Reshaping a nanobody against UPF0434 protein YM304_28480

The target is UPF0434 protein YM304_28480 from Actinomycetota: MTLSADLLSILACPDDHGPLYYIESESVLYNPRLTRTYAVRDGIPVMLIDEATTVDAAEHDRLMQIVESDGIAPTFAD

The starting nanobody, numbered sequentially along its chain, is: QVQLVESGGGSVQAGGSLRLSCAASGSTSSIKMSGWFRQAPGKEREGVAALIVIINVAYYADSVKGRFTVSLDNAKNTVYLQMNSLKPEDTALYYCAASRKLRPLKFLDDEFDYWGQGTQVTVSA

Modelled complex:
């Protein structure tokens, strides 16, 4: 199953309910506010706080560089 | 058409648990989201939880996160709301709802297509 544009347009962080960045090359949905990644496995997001990975500042900067260079929009506007 | 029937409501002491059920019948294959809503006397109806059916992803209002859990039994076309560590402020009429459209999760809006009759949950101090 593939994440459709319609589905992506409503996906929110399960913790703070804010928008996420789908970084397809990294197979994650990224929350830059909590510096947290949620895995996407075979097109299915793993939206569980307990299974999320918190990243450090260097990894945050790297992920946001991809977001900027690829023109990735958040799942919805805040 | 889809019909939704809630069950499992009742009275419980604070700290207790209840499990609500929402049995769906009719053309249920068209449903993309389900939700649980509640309305206490004198208050607006509020979203409690939502489930994106096809990817089985659930979202919760902050007031219930960590205490309530949504689950889906596809074989029975039934969605459950497990309510643990209940508080008096959880007292409300609980509705299940279903939508043929993906709905904004940030706002937990209540423009769902189908609604159950509601089941009363009362939590004593």
């Amino acid at each position: 199953m593939t994440l459709s544009a319609d589905l992506l347009s409503i996906l929110a962080c399960p913790d703070d309910h804010g928008p996420l960045y789908y970084i397809e090359s990294e197979s994650v949905l990224y929350n830059p506010r909590l510096t947290r990644t949620y895995a996407v496995r075979d097109g299915i997001p793993v939206m569980l706080i307990d299974e999320a990975t918190t990243v450090d500042a260097a990894e945050h900067d790297r992920l946001m560089q991809i977001v900027e260079s690829d023109g990735i929009a958040p799942t919805f506007a805040d | 058409q889809v019909q939704l029937v809630e069950s499992g409501g009742g009275s419980v002491q604070a700290g207790g648990s209840l499990r609500l059920s929402c049995a769906a019948s009719g053309s249920t294959s068209s449903i993309k989201m389900s939700g649980w809503f509640r309305q206490a006397p004198g208050k607006e109806r509020e979203g409690v939880a939502a489930l994106i059916v096809i990817i089985n992803v659930a979202y919760y209002a902050d007031s219930v996160k960590g205490r309530f859990t949504v689950s889906l039994d596809n074989a029975k076309n039934t969605v459950y709301l497990q309510m643990n560590s209940l508080k008096p402020e959880d007292t409300a009429l609980y509705y299940c709802a279903a939508s043929r459209k993906l709905r904004p999760l940030k706002f937990l809006d209540d423009e769902f297509d189908y609604w159950g009759q509601g089941t009363q949950v009362t939590v004593s101090a």

All structures and binding outcomes here come from computer prediction, and none has been measured.

What happens when the binder takes Tyr59 to Arg in CDR2 and Arg103 to His in CDR3? Tyr59 hydrogen-bonds to the backbone of target Ala12 and rests against Ala12 and Pro14, while Arg103 only grazes target Ile10. The pair is strongly disfavored by the calculation, which finds no reliable binding position. Tyr59 has more to lose, and a flexible, charged arginine is probably a poor stand-in for its flat ring, but either substitution could be responsible.

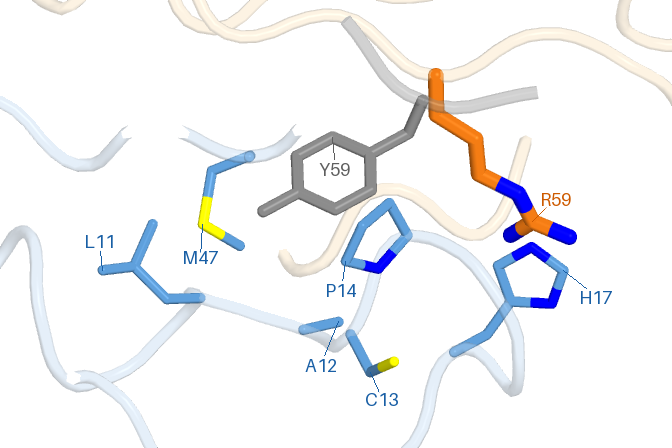
Tyr59 to Arg near target Ala12, Pro14 and His17, with the old side chain in gray, the new one in orange and target residues in blue. In every panel, a dashed line is a polar contact in that particular model; the text goes by what most predictions agree on, which may be fewer bonds.

How does the starting design respond to Tyr59 to Phe with Leu102 to Phe? The first removes the hydroxyl from the ring beside target Ala12, and the second replaces a CDR3 leucine lying against Asp6, Leu7 and Ile10 of a target helix. This variant comes out far behind in the prediction, again without a dependable pose. Phenylalanine has no hydroxyl to offer the Ala12 backbone, a plausible cause, although the new ring at 102 may contribute.

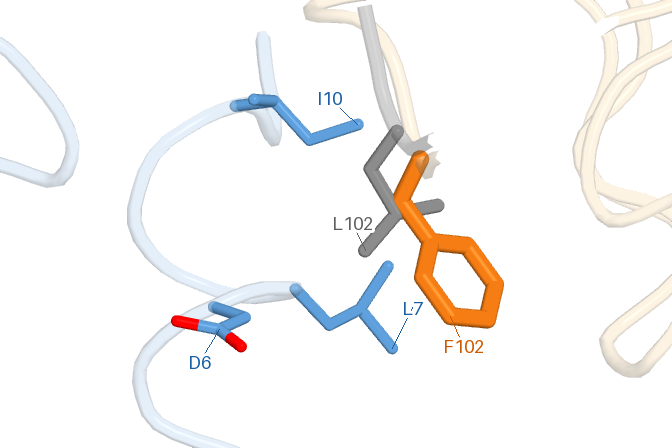
Leu102 to Phe, with the variant laid onto the earlier pose beside target Asp6, Leu7 and Ile10.

What about Val57 to Phe in CDR2 with Leu105 to Met in CDR3? Val57 touches target Met47, and Leu105 touches target Ile10. Predicted affinity is much lower, and the binder has no convincing placement. Both substitutions keep hydrophobic character, so shape is the likelier problem, perhaps a ring too bulky for the space beside Met47.

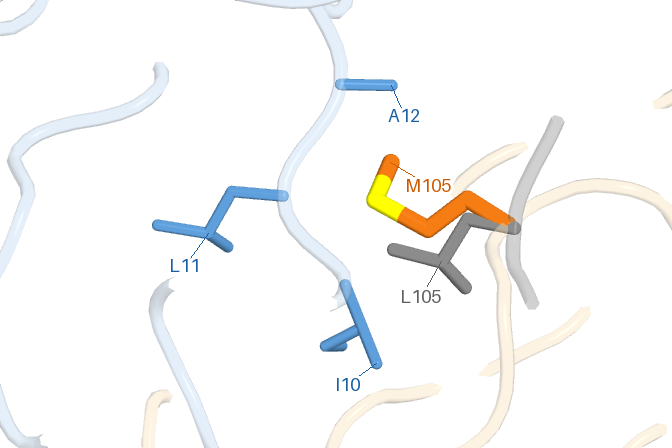
Leu105 to Met near target Ile10, Leu11 and Ala12.

What does Leu102 to Tyr do alone, at the binder's contact with target Asp6, Leu7 and Ile10? It is strongly favored by the calculation and becomes the best design so far. Tyrosine touches the same residues, while binder Lys32 gains a salt bridge to target Asp6 and binder Leu105 reaches target Ala12. The broad ring probably covers the helix's hydrophobic side chains better, with a hydroxyl that is compatible with the polar surroundings of Asp6.

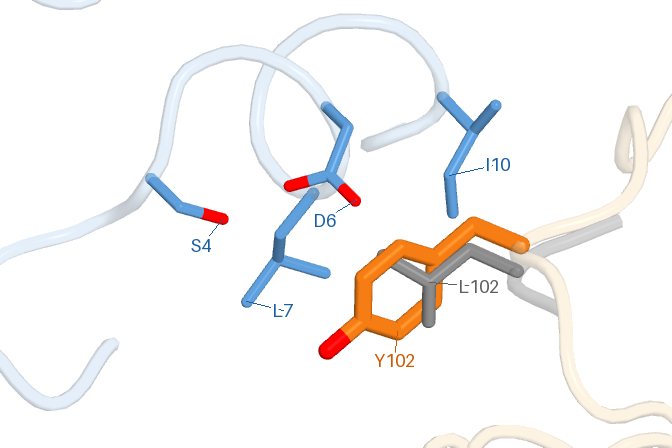
Leu102 to Tyr beside target Ser4, Asp6, Leu7 and Ile10.

Starting from that design, what follows from Val57 to Ala with Tyr102 to Leu? These shrink the side chains facing target Met47 and the target helix, respectively. The variant comes out behind in the prediction. Both positions keep their partners, but binder Leu105 loses target Ala12. Undoing the previous gain at 102 is the simplest explanation, though this step cannot separate it from the alanine.

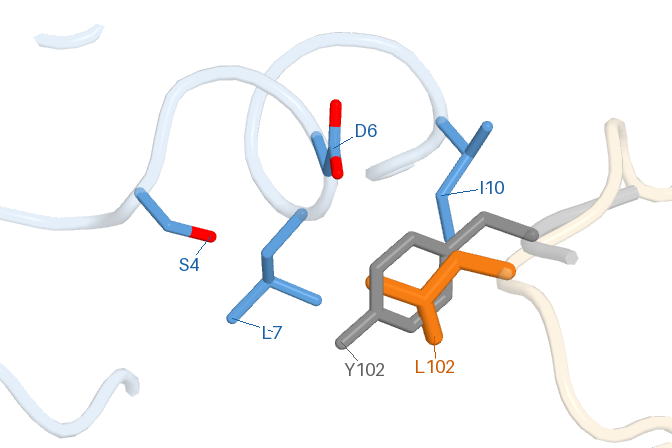
Tyr102 to Leu beside target Asp6, Leu7 and Ile10.

How do Arg100 to Thr and Pro104 to Arg, both in CDR3, affect the complex? Arg100 has no lasting contact with the target, and Pro104 only brushes target Ile10. Predicted affinity is higher, and both substitutions are carried forward. Thr100 makes no steady contact either, but Arg104 lies against target Ile10 and Phe76 and forms a salt bridge with Asp78. Meanwhile binder Lys32 loses its salt bridge, and Leu105 leaves target Ile10 and Ala12. Arginine's long hydrocarbon stem and charged tip seem well matched to a hydrophobic patch with an acid beside it, although Thr100 may share the credit.

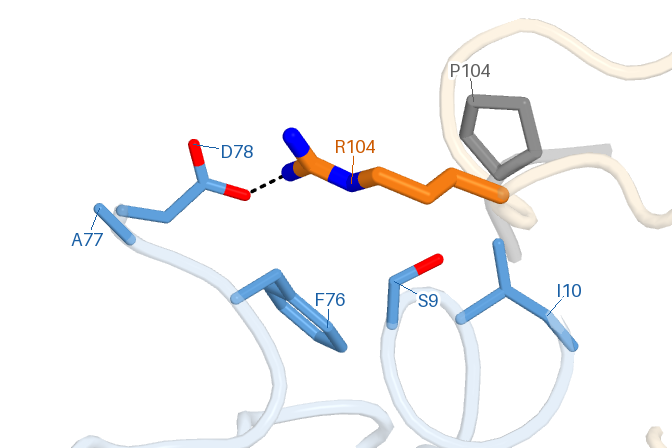
Pro104 to Arg near target Ile10, Phe76 and Asp78.

What is the effect of Val57 to Trp with Arg104 to Leu? The valine sits against target Met47, and the arginine spans target Ile10, Phe76 and Asp78. The result falls far behind in the prediction, with no trustworthy pose. Leucine cannot form the salt bridge, but earlier designs docked without it, so crowding by tryptophan is also a likely factor.

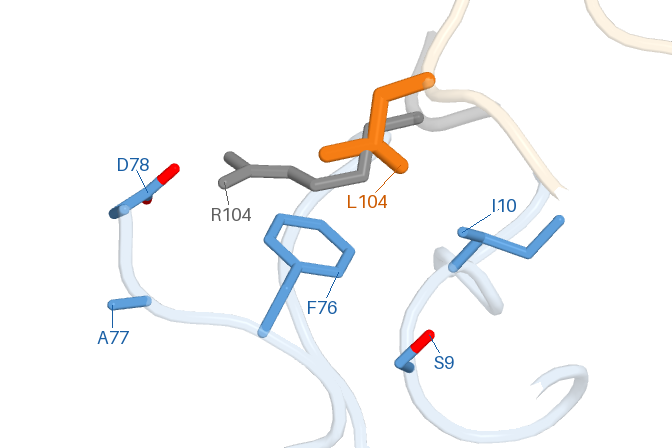
Arg104 to Leu near target Ile10, Phe76 and Asp78.

Does Met33 to Gln matter, given that this CDR1 methionine has no steady contact with the target? The substitution is disfavored by the calculation. Gln33 makes only a glancing contact with target Ile10, which does little to explain the result. A polar amide may be less suitable beside that hydrophobic side chain, or may support the binder's own loops less well.

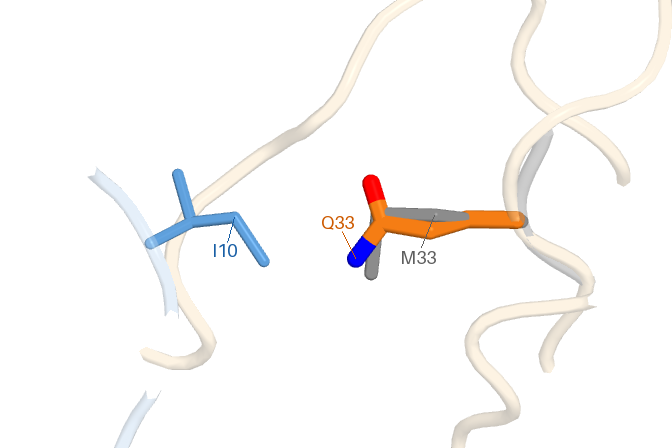
Met33 to Gln near target Ile10.

What if Arg103 to Glu reverses the charge of a binder residue that just skims target Ile10? Predicted affinity is far lower. The binder adopts a different pose, with a backbone hydrogen bond between Glu103 and target His60. The original site includes the acidic Asp6 and Asp78, so added negative charge may be repelled there. A residue can evidently influence the model while making little direct contact.

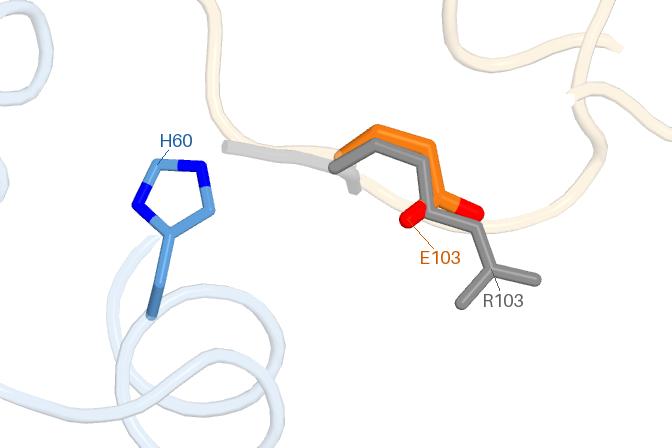
Arg103 to Glu near target His60, with the old binder laid onto the new pose.

How does Met33 to Gln fare alongside Leu105 to Ile? Met33 has no steady target partner, and in the best design so far Leu105 rests on target His17. The pair comes out about level in the prediction and is not kept. Gln33 again grazes target Ile10, Ile105 has no steady contact, and binder Ile55 loses target Met1. Since Gln33 alone is unfavorable, Ile105 may be compensating, though the contacts do not show how.

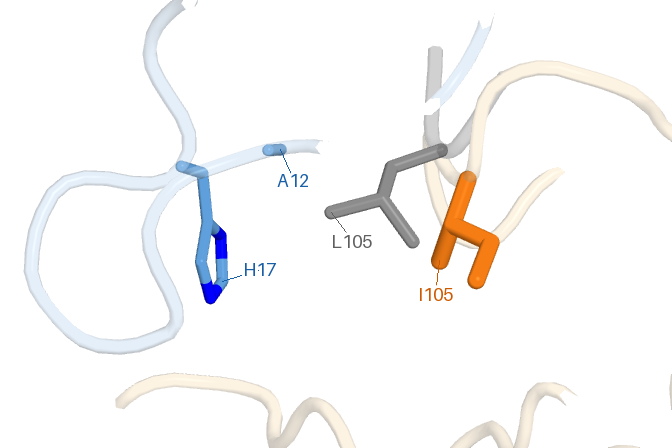
Leu105 to Ile near target Ala12 and His17.

And what if Leu105 to Ile is paired with Tyr102 to Ser? The leucine touches target His17, and the tyrosine covers target Asp6, Leu7 and Ile10. The combination is heavily disfavored by the calculation. Ser102 scarcely reaches Ile10, Ile105 has no steady partner, and Ile52 in the binder's CDR2 loses target Leu7. Serine is the likelier cause, since it retains a hydroxyl but lacks the ring that covers the helix.

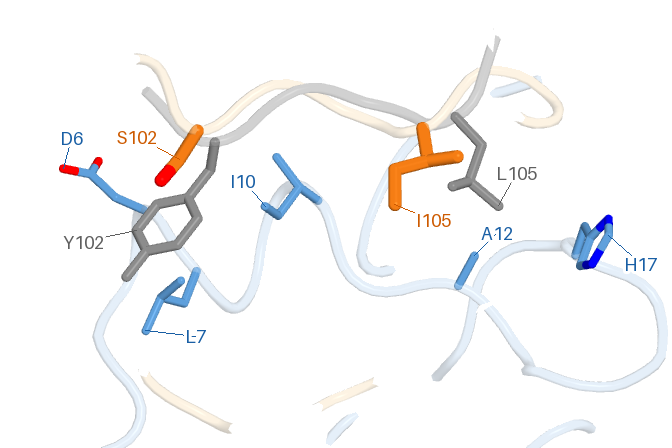
Tyr102 to Ser and Leu105 to Ile, with target Asp6, Leu7, Ile10, Ala12 and His17.

What does Val57 to Ala do by itself, next to target Met47? Predicted affinity is essentially unchanged, so the best design so far stands. Alanine still touches Met47, and Phe107 in the binder's CDR3 gains a contact with target His17. A methyl group appears to be enough here, which supports blaming Leu102 for the earlier setback with Ala57.

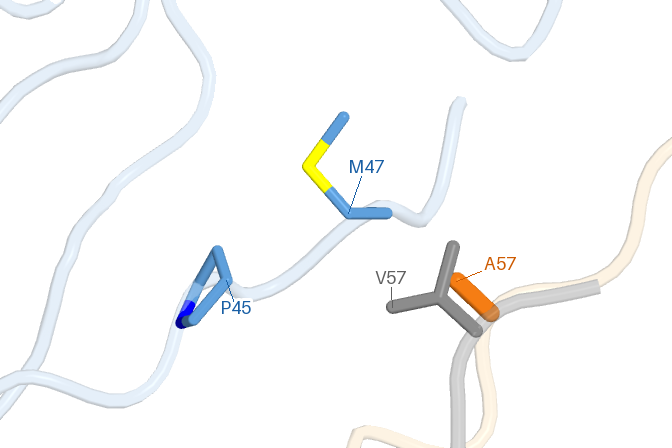
Val57 to Ala beside target Pro45 and Met47.

What comes of Ile55 to Val in CDR2 with Tyr102 to Leu? Ile55 nestles against target Met1, Leu7 and Pro45, and Tyr102 lies along the target helix. This variant comes out far behind in the prediction. Val55 keeps Leu7 and Pro45 but loses Met1, Leu102 keeps the helix contacts, and binder Lys65 gains a salt bridge to target Asp15. Two smaller side chains around Leu7 probably give up more packing than that charge pair repays.

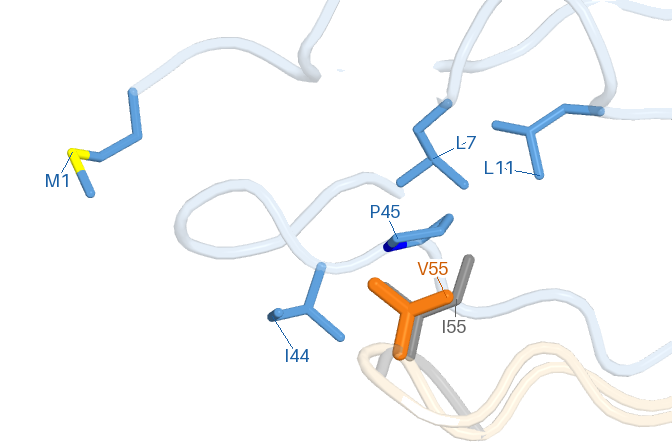
Ile55 to Val near target Met1, Leu7 and Pro45.

How do the conservative substitutions Val57 to Leu and Arg104 to Lys compare? Val57 meets target Met47, while Arg104 touches target Ile10 and Phe76 and pairs with Asp78. Predicted affinity is much lower. Leu57 still meets Met47, but Lys104 only brushes Ile10, Phe76 and Ala77 and makes no salt bridge, and binder Ile55 loses target Met1. Positive charge alone may not replace arginine's reach and flat tip, and the larger residue at 57 could also be shifting CDR2.

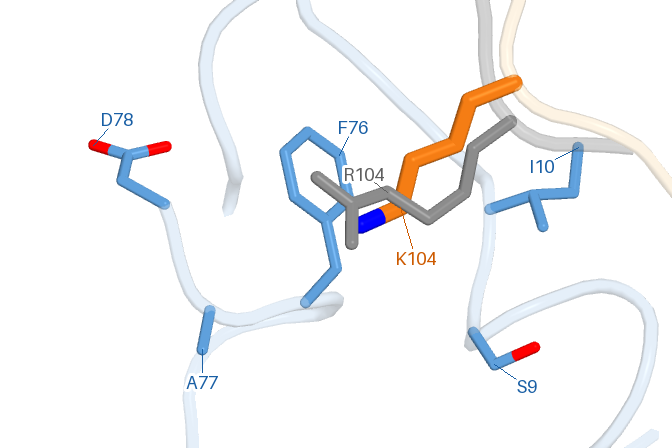
Arg104 to Lys near target Ile10, Phe76, Ala77 and Asp78.

What happens when Val57 to Ala is combined with Leu105 to Ile, at the contacts with target Met47 and His17, respectively? The pair comes out ahead in the prediction and becomes the best design so far. Ala57 keeps Met47, Ile105 has no steady contact, and binder Phe107 now rests on His17. Ala57 alone gives that same new contact without a gain, so the contacts do not explain the improvement. Ile105 may help indirectly, through the shape of CDR3.

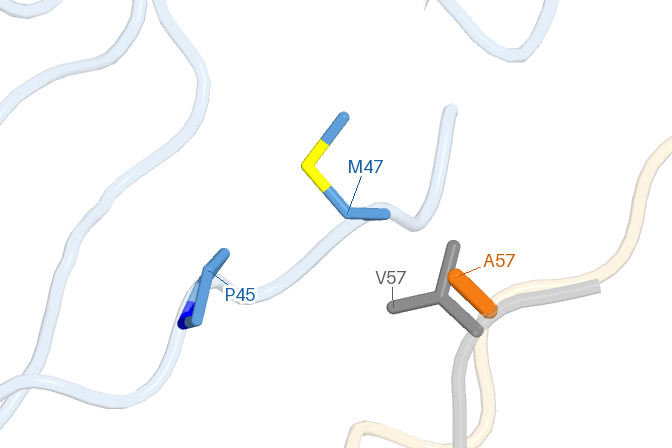
Val57 to Ala beside target Pro45 and Met47.

How does this design respond to Tyr59 to Leu with Arg104 to Val? Tyr59 hydrogen-bonds to the target's Ala12 backbone and lies against Ala12, Cys13 and Pro14, while Arg104 engages target Ile10, Phe76 and Asp78. The calculation strongly disfavors the variant and cannot place it reliably. Neither new side chain can make its predecessor's polar interaction, so two anchors are probably weakened at once.

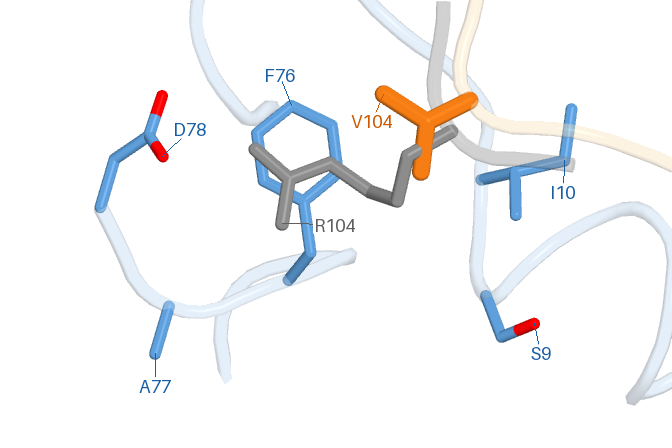
Arg104 to Val, with the variant laid onto the earlier pose near target Ile10, Phe76 and Asp78.

What about Tyr59 to Val with Phe107 to Gly? These binder rings sit on the target loop, Tyr59 at Ala12 through Pro14 and Phe107 at His17. Predicted affinity is far lower, and no credible pose emerges. Removing both rings presumably leaves that loop poorly covered, and glycine may also loosen CDR3.

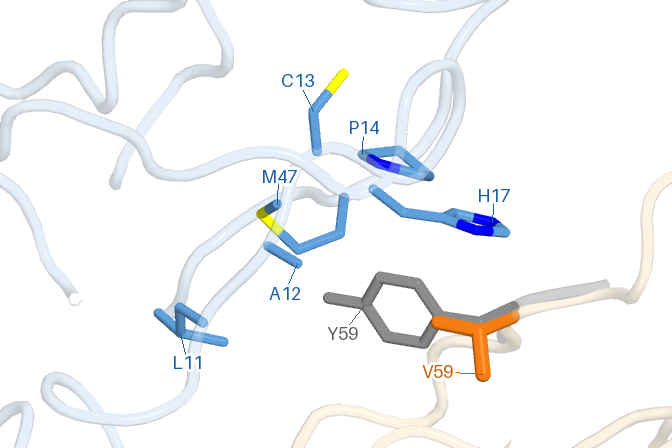
Tyr59 to Val, with the variant laid onto the earlier pose near target Ala12, Cys13, Pro14 and His17.

The best design overall carries Val57 to Ala, Arg100 to Thr, Leu102 to Tyr, Pro104 to Arg and Leu105 to Ile. It has a confidently modelled interface and a much higher predicted affinity than the start.

Its sequence is: QVQLVESGGGSVQAGGSLRLSCAASGSTSSIKMSGWFRQAPGKEREGVAALIVIINAAYYADSVKGRFTVSLDNAKNTVYLQMNSLKPEDTALYYCAASTKYRRIKFLDDEFDYWGQGTQVTVSA

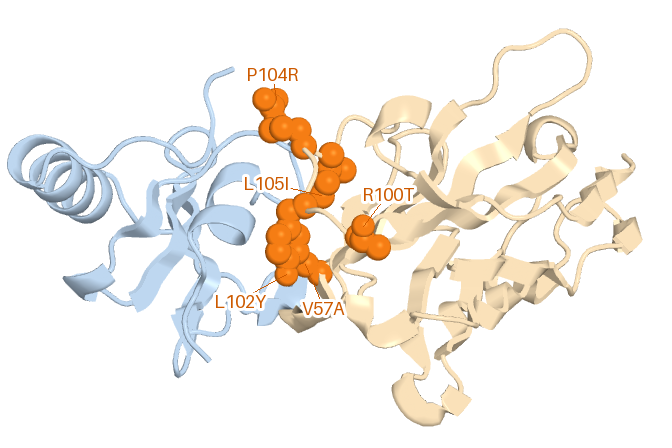
The whole final complex, with the target in pale blue, the binder in pale orange and the side chains that differ from the start as orange spheres.

The predictions favor a binder that covers the target's hydrophobic surface around Leu7 and Ile10 and adds polar anchors nearby. Tyrosine at binder position 102 is the clearest gain, and binder Ile52, Ile54 and Ile55 extend the coverage across target Met1, Leu7, Ile10 and Pro45. Arginine at 104 suits target Ile10, Phe76 and Asp78. The target loop from Ala12 to His17 is held by binder Tyr59 and Phe107, with hydrogen bonds from framework Tyr60 to target His17 and from framework Lys65 to the target's Asp15 backbone. Position 57, facing target Met47, does well with a small side chain, and does best as alanine together with Ile105.

The predictions argue against glutamate at 103, glutamine alone at 33 and smaller residues at 102. Every variant that replaces Tyr59 or Arg104, enlarges position 57, shortens Ile55 or removes the Phe107 ring also falls far behind, but each carries a second substitution, so those warnings are less certain individually.